A binder for this site on serine O-acetyltransferase from Burkholderiales faced a mixed chemical problem: a stretch of exposed leucine, isoleucine and aromatic side chains, interrupted by serines and an arginine whose polar groups are costly to bury without a partner.

The target sequence was: MPSLSQLLSADLDRLRSPASSRSAMGWRAHLTIFNPRFFPVLIIRLSRFCHLRPWLRPLGGLLTWMNVILFGIECTARCSIGPGLFLPHTVGTVIGAVEIGEGVTVFQGVTLGAAAPDMSFDTSSRPRIGDRVSIGAGAKVLGGVVVGSDSLIGANAVLLQSIDAGSVAVGVPARVVKTTADQA

The starting design, a 69-residue minibinder, was: DEDEKREKAVKKFFKLLDKLEKAADKADQFFDDDDDDNDGGDDGITTAIAVFIAMVTAVAELVLAMAAA

The predicted pose of the binder on its target:
Amino acid sequence: MPSLSQLLSADLDRLRSPASSRSAMGWRAHLTIFNPRFFPVLIIRLSRFCHLRPWLRPLGGLLTWMNVILFGIECTARCSIGPGLFLPHTVGTVIGAVEIGEGVTVFQGVTLGAAAPDMSFDTSSRPRIGDRVSIGAGAKVLGGVVVGSDSLIGANAVLLQSIDAGSVAVGVPARVVKTTADQA
Amino acid sequence: DEDEKREKAVKKFFKLLDKLEKAADKADQFFDDDDDDNDGGDDGITTAIAVFIAMVTAVAELVLAMAAA
Repeated sequence: MPSLSQLLSADLDRLRSPASSRSAMGWRAHLTIFNPRFFPVLIIRLSRFCHLRPWLRPLGGLLTWMNVILFGIECTARCSIGPGLFLPHTVGTVIGAVEIGEGVTVFQGVTLGAAAPDMSFDTSSRPRIGDRVSIGAGAKVLGGVVVGSDSLIGANAVLLQSIDAGSVAVGVPARVVKTTADQA
Repeated sequence: DEDEKREKAVKKFFKLLDKLEKAADKADQFFDDDDDDNDGGDDGITTAIAVFIAMVTAVAELVLAMAAA
């Protein structure tokens, strides 16, 4: 299991070079930790760190509430999130998935959660997001669906069914319009 | 100059995270045993307070470094 430092180091790396891994070490290295986009991710990581320890769990809940107040994002500490989470904008996003893989990008106004009210956090009724998925602004991923790795969910799409790895899904309801099967 | 200040702040932040994680791992030992001796003012409570302080300190250092820059 990655340490808190390993998770946050990978999260910071997403802020330095979101598009290219071979960027020169330039002025961006000096700004990553001071990027305001880092703080919502920091709070998410600290909230889960506390949640995983029953004696600290109330602090985890408080941190989740602070993230809502400060940055407009609600992310349950019950969601397992792989390294390299990138939140370009946060306002209006609810992350209520069971798990999110590594290298995932989530834009603003996104909802990941159950299709109906779920007061008990039923993991069978909540999404699972693969690695390197990009979830466009305003997209809704609802129910016990699996989003395969390397998929792209278009802005304002409403995804109600699982999609295979390397899928591009758009629309309401979302449909797969093409694949990136060459990467698979 | 300012690049050096930011680099120091980043290094300090990750040092504080490592200390926080080590302190929390130690604290887990006091609460994992499920002893009914909930020690009022004892090692368990003192350790929990230390972990809370370490977390607040790490976040505060980052926020203050950000505000100064």

Nothing was measured in the laboratory; every structure and every effect described here came from computational prediction.

Round 1 combined two binder substitutions, R to N at position 6 and L to K at position 17, both in the first helix. R6 had rested against target F34, and L17 against target L4 and L8. Predicted binding was greatly reduced, and the starting design remained the incumbent. The variant could not be placed reliably; a charge facing two leucines was a plausible cause, although neither substitution was tested alone.

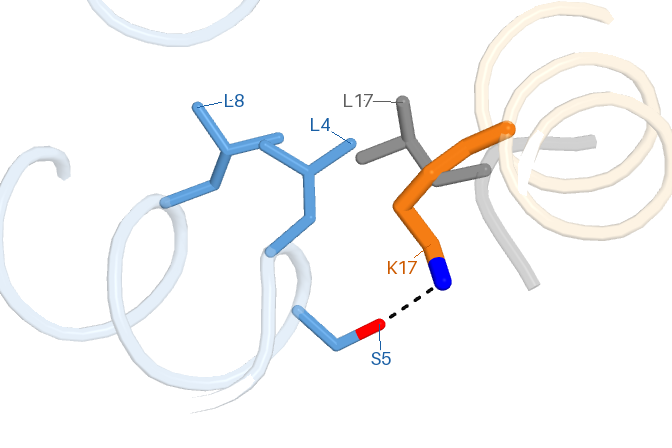
L to K at position 17 is shown beside target L4, S5 and L8, with the old side chain gray, the new one orange and target residues blue. Dashes in these pictures mark polar contacts in a single prediction; the description keeps to bonds found in a majority of the models.

Round 2 changed D to T at position 28 and, in the second helix, A to V at position 65. D28 had formed a salt bridge with target R53 and a hydrogen bond to target W55, while A65 touched target F34. The pair scored below the incumbent. V65 still met F34 and T28 kept the hydrogen bond, but the salt bridge was gone, as were several nonpolar contacts elsewhere. Either loss could have contributed.

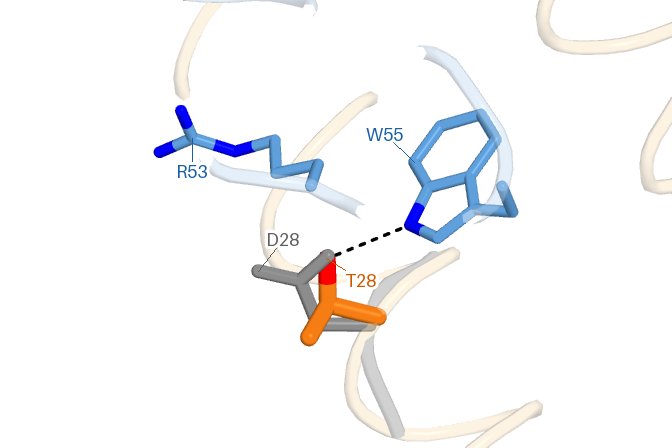
D to T at position 28 is shown with target R53 and W55.

Round 3 introduced F to Y at position 31, which lay against target W55, and L to I at position 62, which met target I33, F34's neighbour, along with target F38 and F39. Predicted binding was essentially unchanged, and the incumbent stayed. Y31 retained the tryptophan contact and I62 touched target I33 and F34, suggesting an even exchange of nonpolar surface.

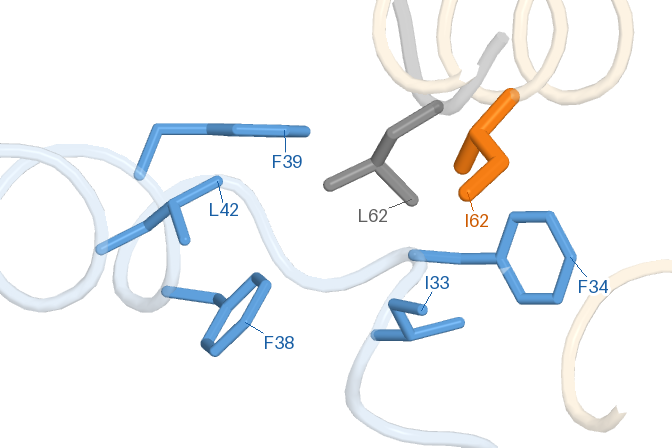
L to I at position 62 is shown among target I33, F34, F38, F39 and L42.

Round 4 tested A to K at position 27 and A to Y at position 65, where the alanines had touched target W55 and F34, respectively. The variant came out behind in the prediction. Both larger residues kept those partners, but binder F14 lost target L8 and S9, so the added bulk may have disturbed the seating of the first helix.

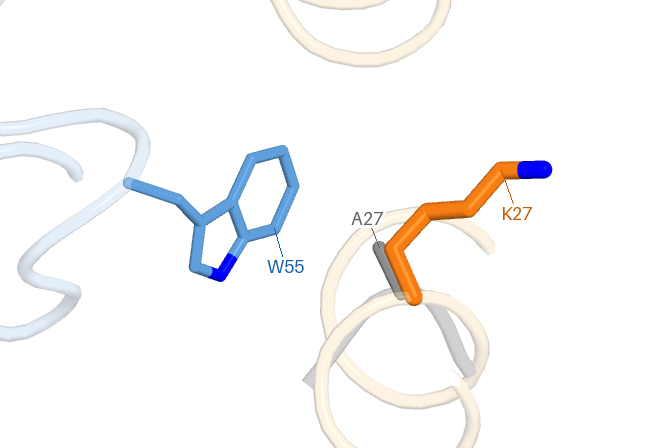
A to K at position 27 is shown beside target W55.

Round 5 changed only F to Y at position 13, whose ring had nestled among target I33, F38 and L42. The substitution was predicted to be harmful. Y13 kept I33 and L42 but lost F38, and the binder shifted. The added hydroxyl was probably ill suited to these nonpolar surroundings.

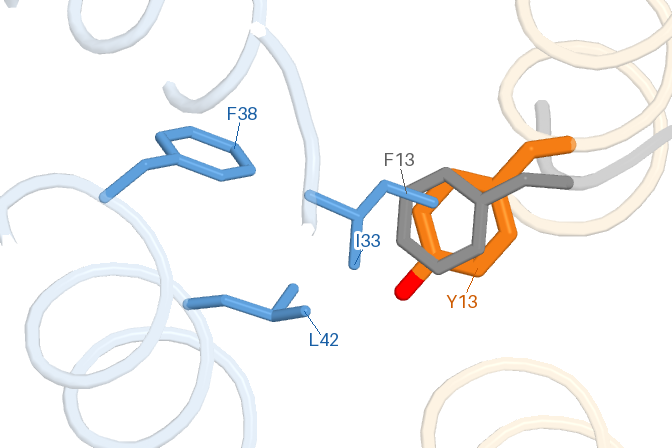
F to Y at position 13 is shown with target I33, F38 and L42.

Round 6 substituted D to E at positions 3 and 25. D3 had touched target H30, and D25 had formed a salt bridge with target R53. The pair was predicted to be harmless but offered no gain and was not kept. E3 only grazed target W27 and E25 had no lasting partner, which suggested that neither original contact was essential.

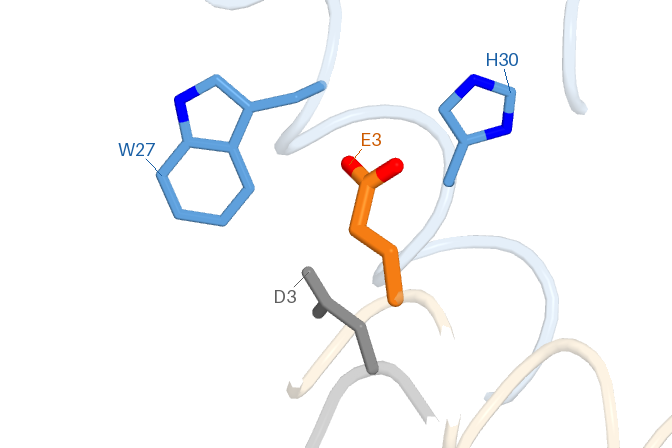
D to E at position 3 is shown near target W27 and H30.

Round 7 paired D to N at position 25, again the partner of target R53, with M to H at position 55, which had lain against target L46, F49, C50 and L59. Predicted binding was improved, and the variant became the incumbent. N25 hydrogen-bonded to R53, while H55 made no stable contact. The binder moved, bringing its F52 onto target W55 and L56, and this new seating may have outweighed the lost methionine packing.

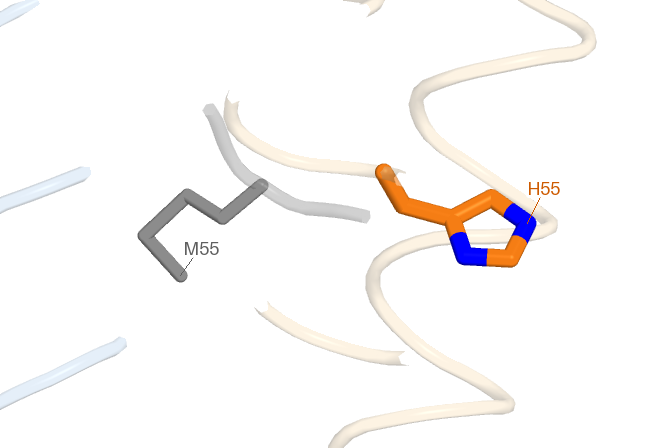
M to H at position 55 is shown with the old binder superimposed on the new pose.

Round 8 made one substitution, L to E at position 62, where the leucine no longer had a consistent partner. The variant scored above the incumbent and replaced it. E62 had no such partner either, but the binder shifted again, placing its V63 and A67 against target F34. Any benefit was therefore probably indirect.

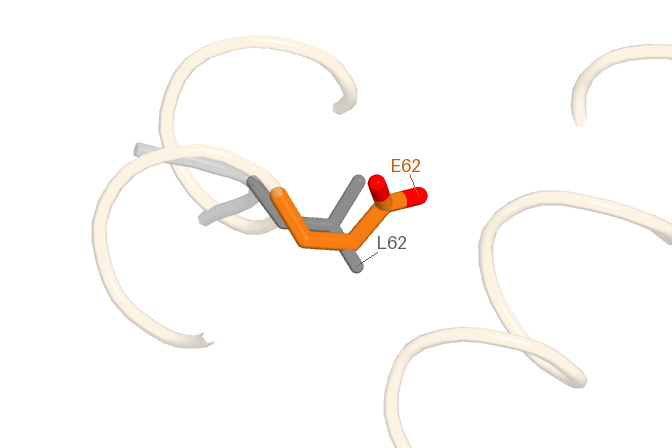
L to E at position 62 is shown with the old binder superimposed on the new pose.

Round 9 combined F to W at position 13, then touching target I33, with D to N at position 18, which hydrogen-bonded to target S5. The variant came out level in the prediction and was set aside. W13 reached target I33 and L42, and N18 preserved the hydrogen bond, implying that the serine did not need a charged partner.

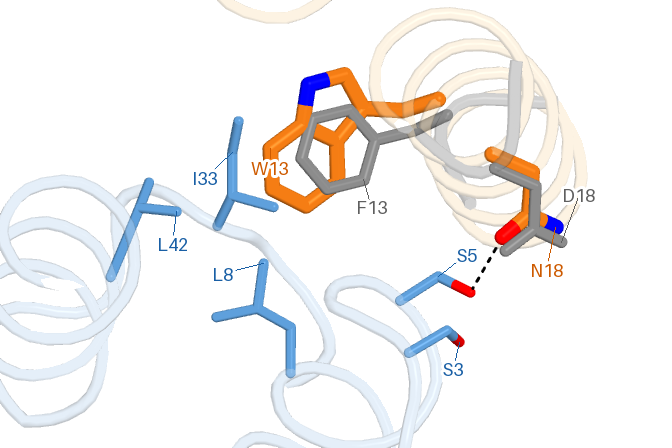
F to W at position 13 and D to N at position 18 are shown with target S3, S5, L8, I33 and L42.

Round 10 changed E to K at position 21. The glutamate had contacted target S3, L4 and F49 and hydrogen-bonded to the backbone of L4. This substitution was expected to hurt severely, and no dependable pose emerged. A lysine side chain cannot accept a hydrogen bond from a backbone amide and would bring positive charge near target R53, either of which could explain the result.

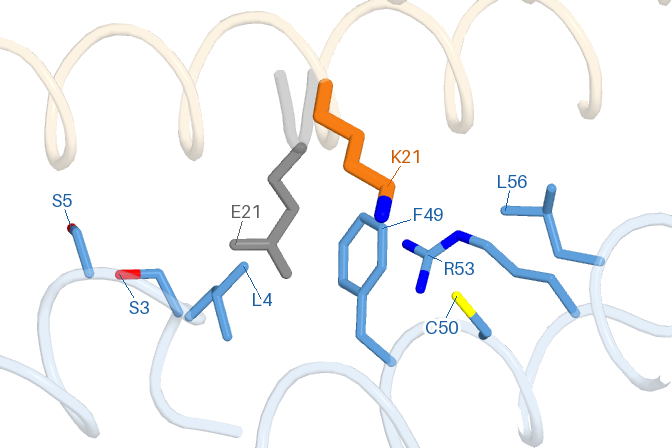
E to K at position 21 is shown on the earlier design's pose, near target S3, L4, F49 and R53.

Round 11 joined D to T at position 28 with D to K at position 33, in the binder's loop. D28 had engaged target R53 and W55, whereas D33 had no regular contact. The pair came out ahead in the prediction and was carried forward. T28 kept the hydrogen bond to W55, K33 stayed free, binder E21 gained a salt bridge to R53, and binder M66 met target F34. The replacement salt bridge might explain the contrast with round 2, but the background and accompanying substitution also differed.

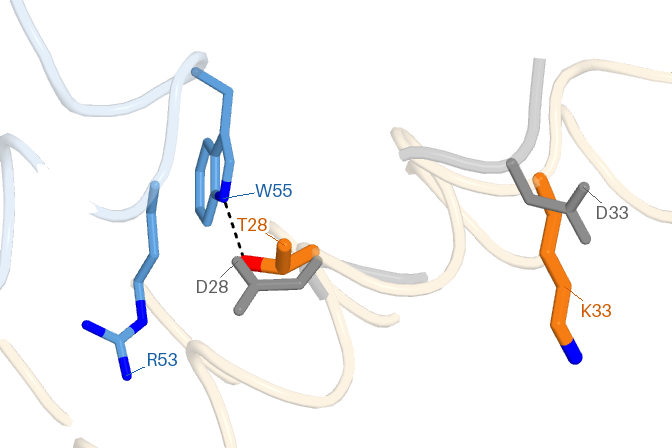
D to T at position 28 and D to K at position 33 are shown with target R53 and W55.

Round 12 tested V to Y at position 59 and A to N at position 69, neither of which had held a steady contact. The variant scored far below the incumbent. Y59 brushed target L42 and L46, and N69 remained unengaged. The links from binder E21 to target R53 and from binder M66 to target F34 disappeared, perhaps because the larger ring altered the fit.

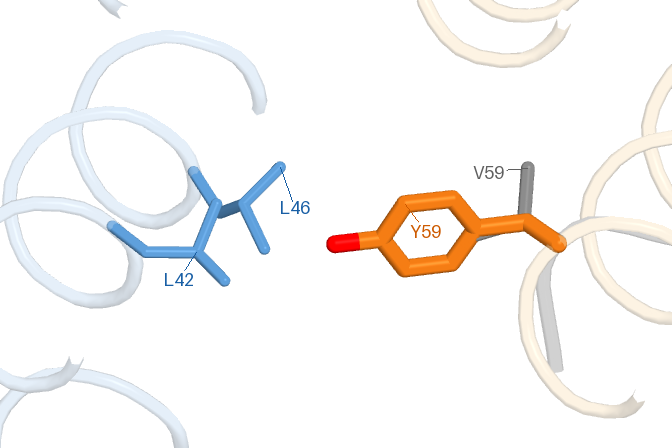
V to Y at position 59 is shown near target L42 and L46.

Round 13 changed H to L at position 55, where histidine had lacked a stable target partner. Predicted binding was reduced. Leucine found no partner either, and binder V63 and A67 lost target F34, suggesting that histidine helped indirectly to position the second helix.

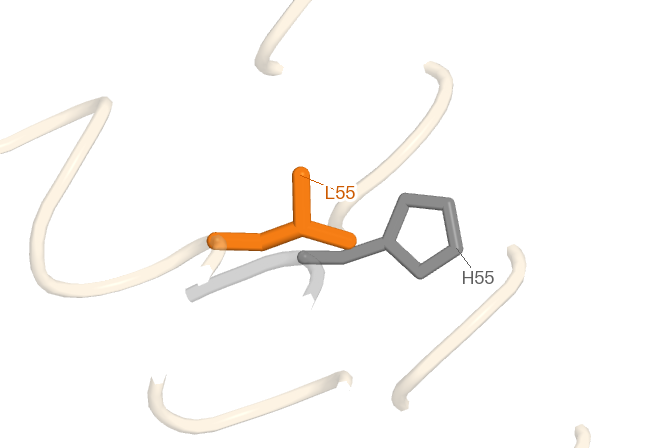
H to L at position 55 is shown in close-up.

Round 14 combined E to D at position 7, which had no persistent contact, with F to N at position 52, which had covered target W55 and L56. The pair was predicted to be very harmful. D7 remained unengaged, N52 touched only W55, and the binder shifted, losing the salt bridge from its E21. Removal of the aromatic ring was the likelier cause, though it was not isolated.

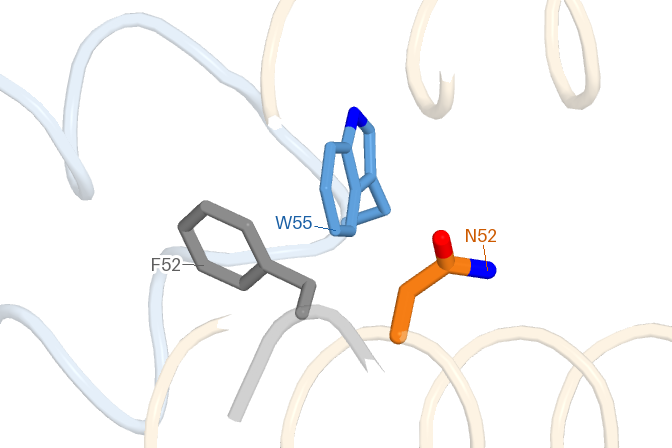
F to N at position 52 is shown beside target W55, with the old binder superimposed on the new pose.

Round 15 introduced A to M at position 48 and V to Y at position 59, both then without firm target contacts. The variant fell far behind in the prediction. M48 gained no partner, and Y59 only skimmed target L42. The same two links were lost as in round 12, pointing toward the shared tyrosine.

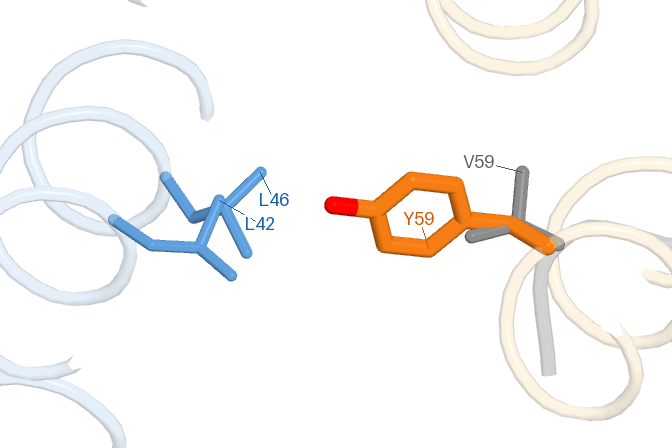
V to Y at position 59 is shown with target L42 and L46.

Round 16 brought together H to L at position 55 and V to Y at position 59, replacing two residues that had not steadily touched the target. Predicted binding was sharply reduced. L55 stayed unengaged, while Y59 lay against target I33 and F34 and hydrogen-bonded to the I33 backbone. However, the binder moved, its F52 left target W55 and L56, and its E21 salt bridge broke. The new contacts apparently did not repay these losses.

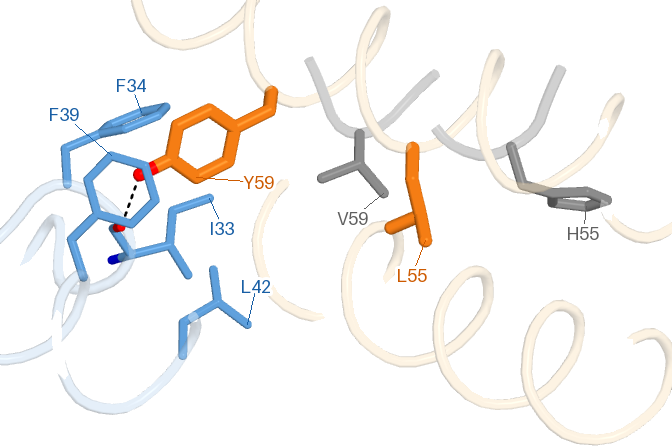
V to Y at position 59 and H to L at position 55 are shown with target I33, F34, F39 and L42, the old binder superimposed on the new pose.

Round 17 changed V to I at position 10 and G to L at position 41. V10 had lightly touched target L12, L31 and T32, and G41 had no regular partner. Predicted binding was about unchanged, and neither substitution was retained. I10 settled against L12 and L41 stayed free, while binder M66 lost target F34, possibly cancelling a small gain.

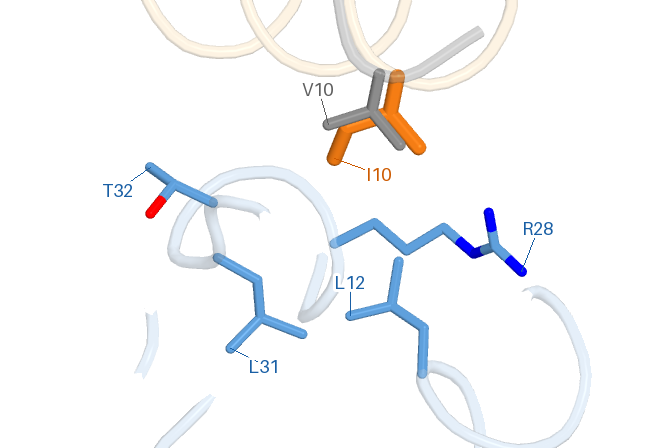
V to I at position 10 is shown with target L12, R28, L31 and T32.

Round 18 tested V to Y at position 59 alone, the valine still having no consistent target contact. The variant scored far below the incumbent. Y59 made no stable contact, and binder E21 and M66 again lost target R53 and F34, respectively. Tyrosine was thus sufficient for a large predicted penalty, probably because its bulk changed how the helices sat.

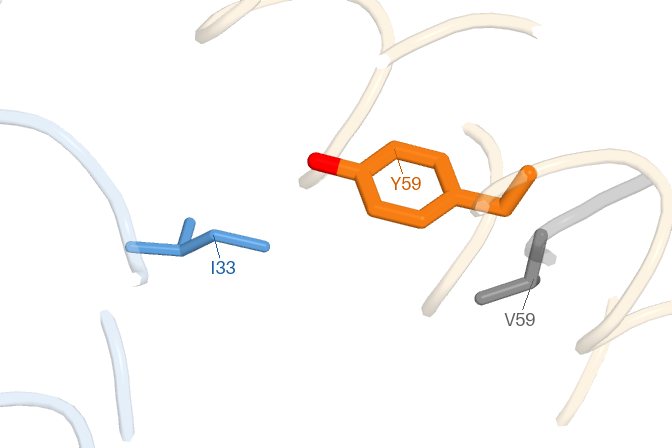
V to Y at position 59 is shown near target I33.

The best design overall was the incumbent from round 11, which scored far above the start in predicted binding. It carried D to N at position 25, D to T at position 28, D to K at position 33, M to H at position 55 and L to E at position 62.

Its sequence was: DEDEKREKAVKKFFKLLDKLEKAANKATQFFDKDDDDNDGGDDGITTAIAVFIAHVTAVAEEVLAMAAA

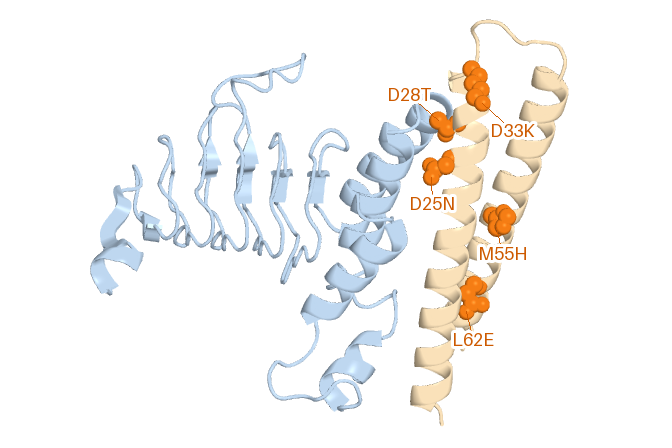
The final complex is shown with the target pale blue, the binder pale orange and side chains that differ from the start as orange spheres.

Taken together, the predictions favored aromatic binder residues on the target's nonpolar patches: F13 on target I33 and L42, F31 on target W55, and F52 on target W55 and L56. Binder F14, never varied, covered target L8 and L12, and binder V63, M66 and A67 gathered around target F34. The favored polar contacts were a glutamate at position 21, serving both the target L4 backbone and target R53, and hydrogen-bonding side chains at positions 18, 25 and 28 for target S5, R53 and W55, where neutral groups appeared sufficient.

The predictions also preferred histidine at position 55, valine at position 59 and glutamate at position 62, although none steadily touched the target. They disfavored lysine at position 21, tyrosine at positions 13 and 59, and leucine at position 55. Less certainly, because the evidence came from paired substitutions, they disfavored lysine at position 17, asparagine at position 52 and larger residues at positions 27 and 65.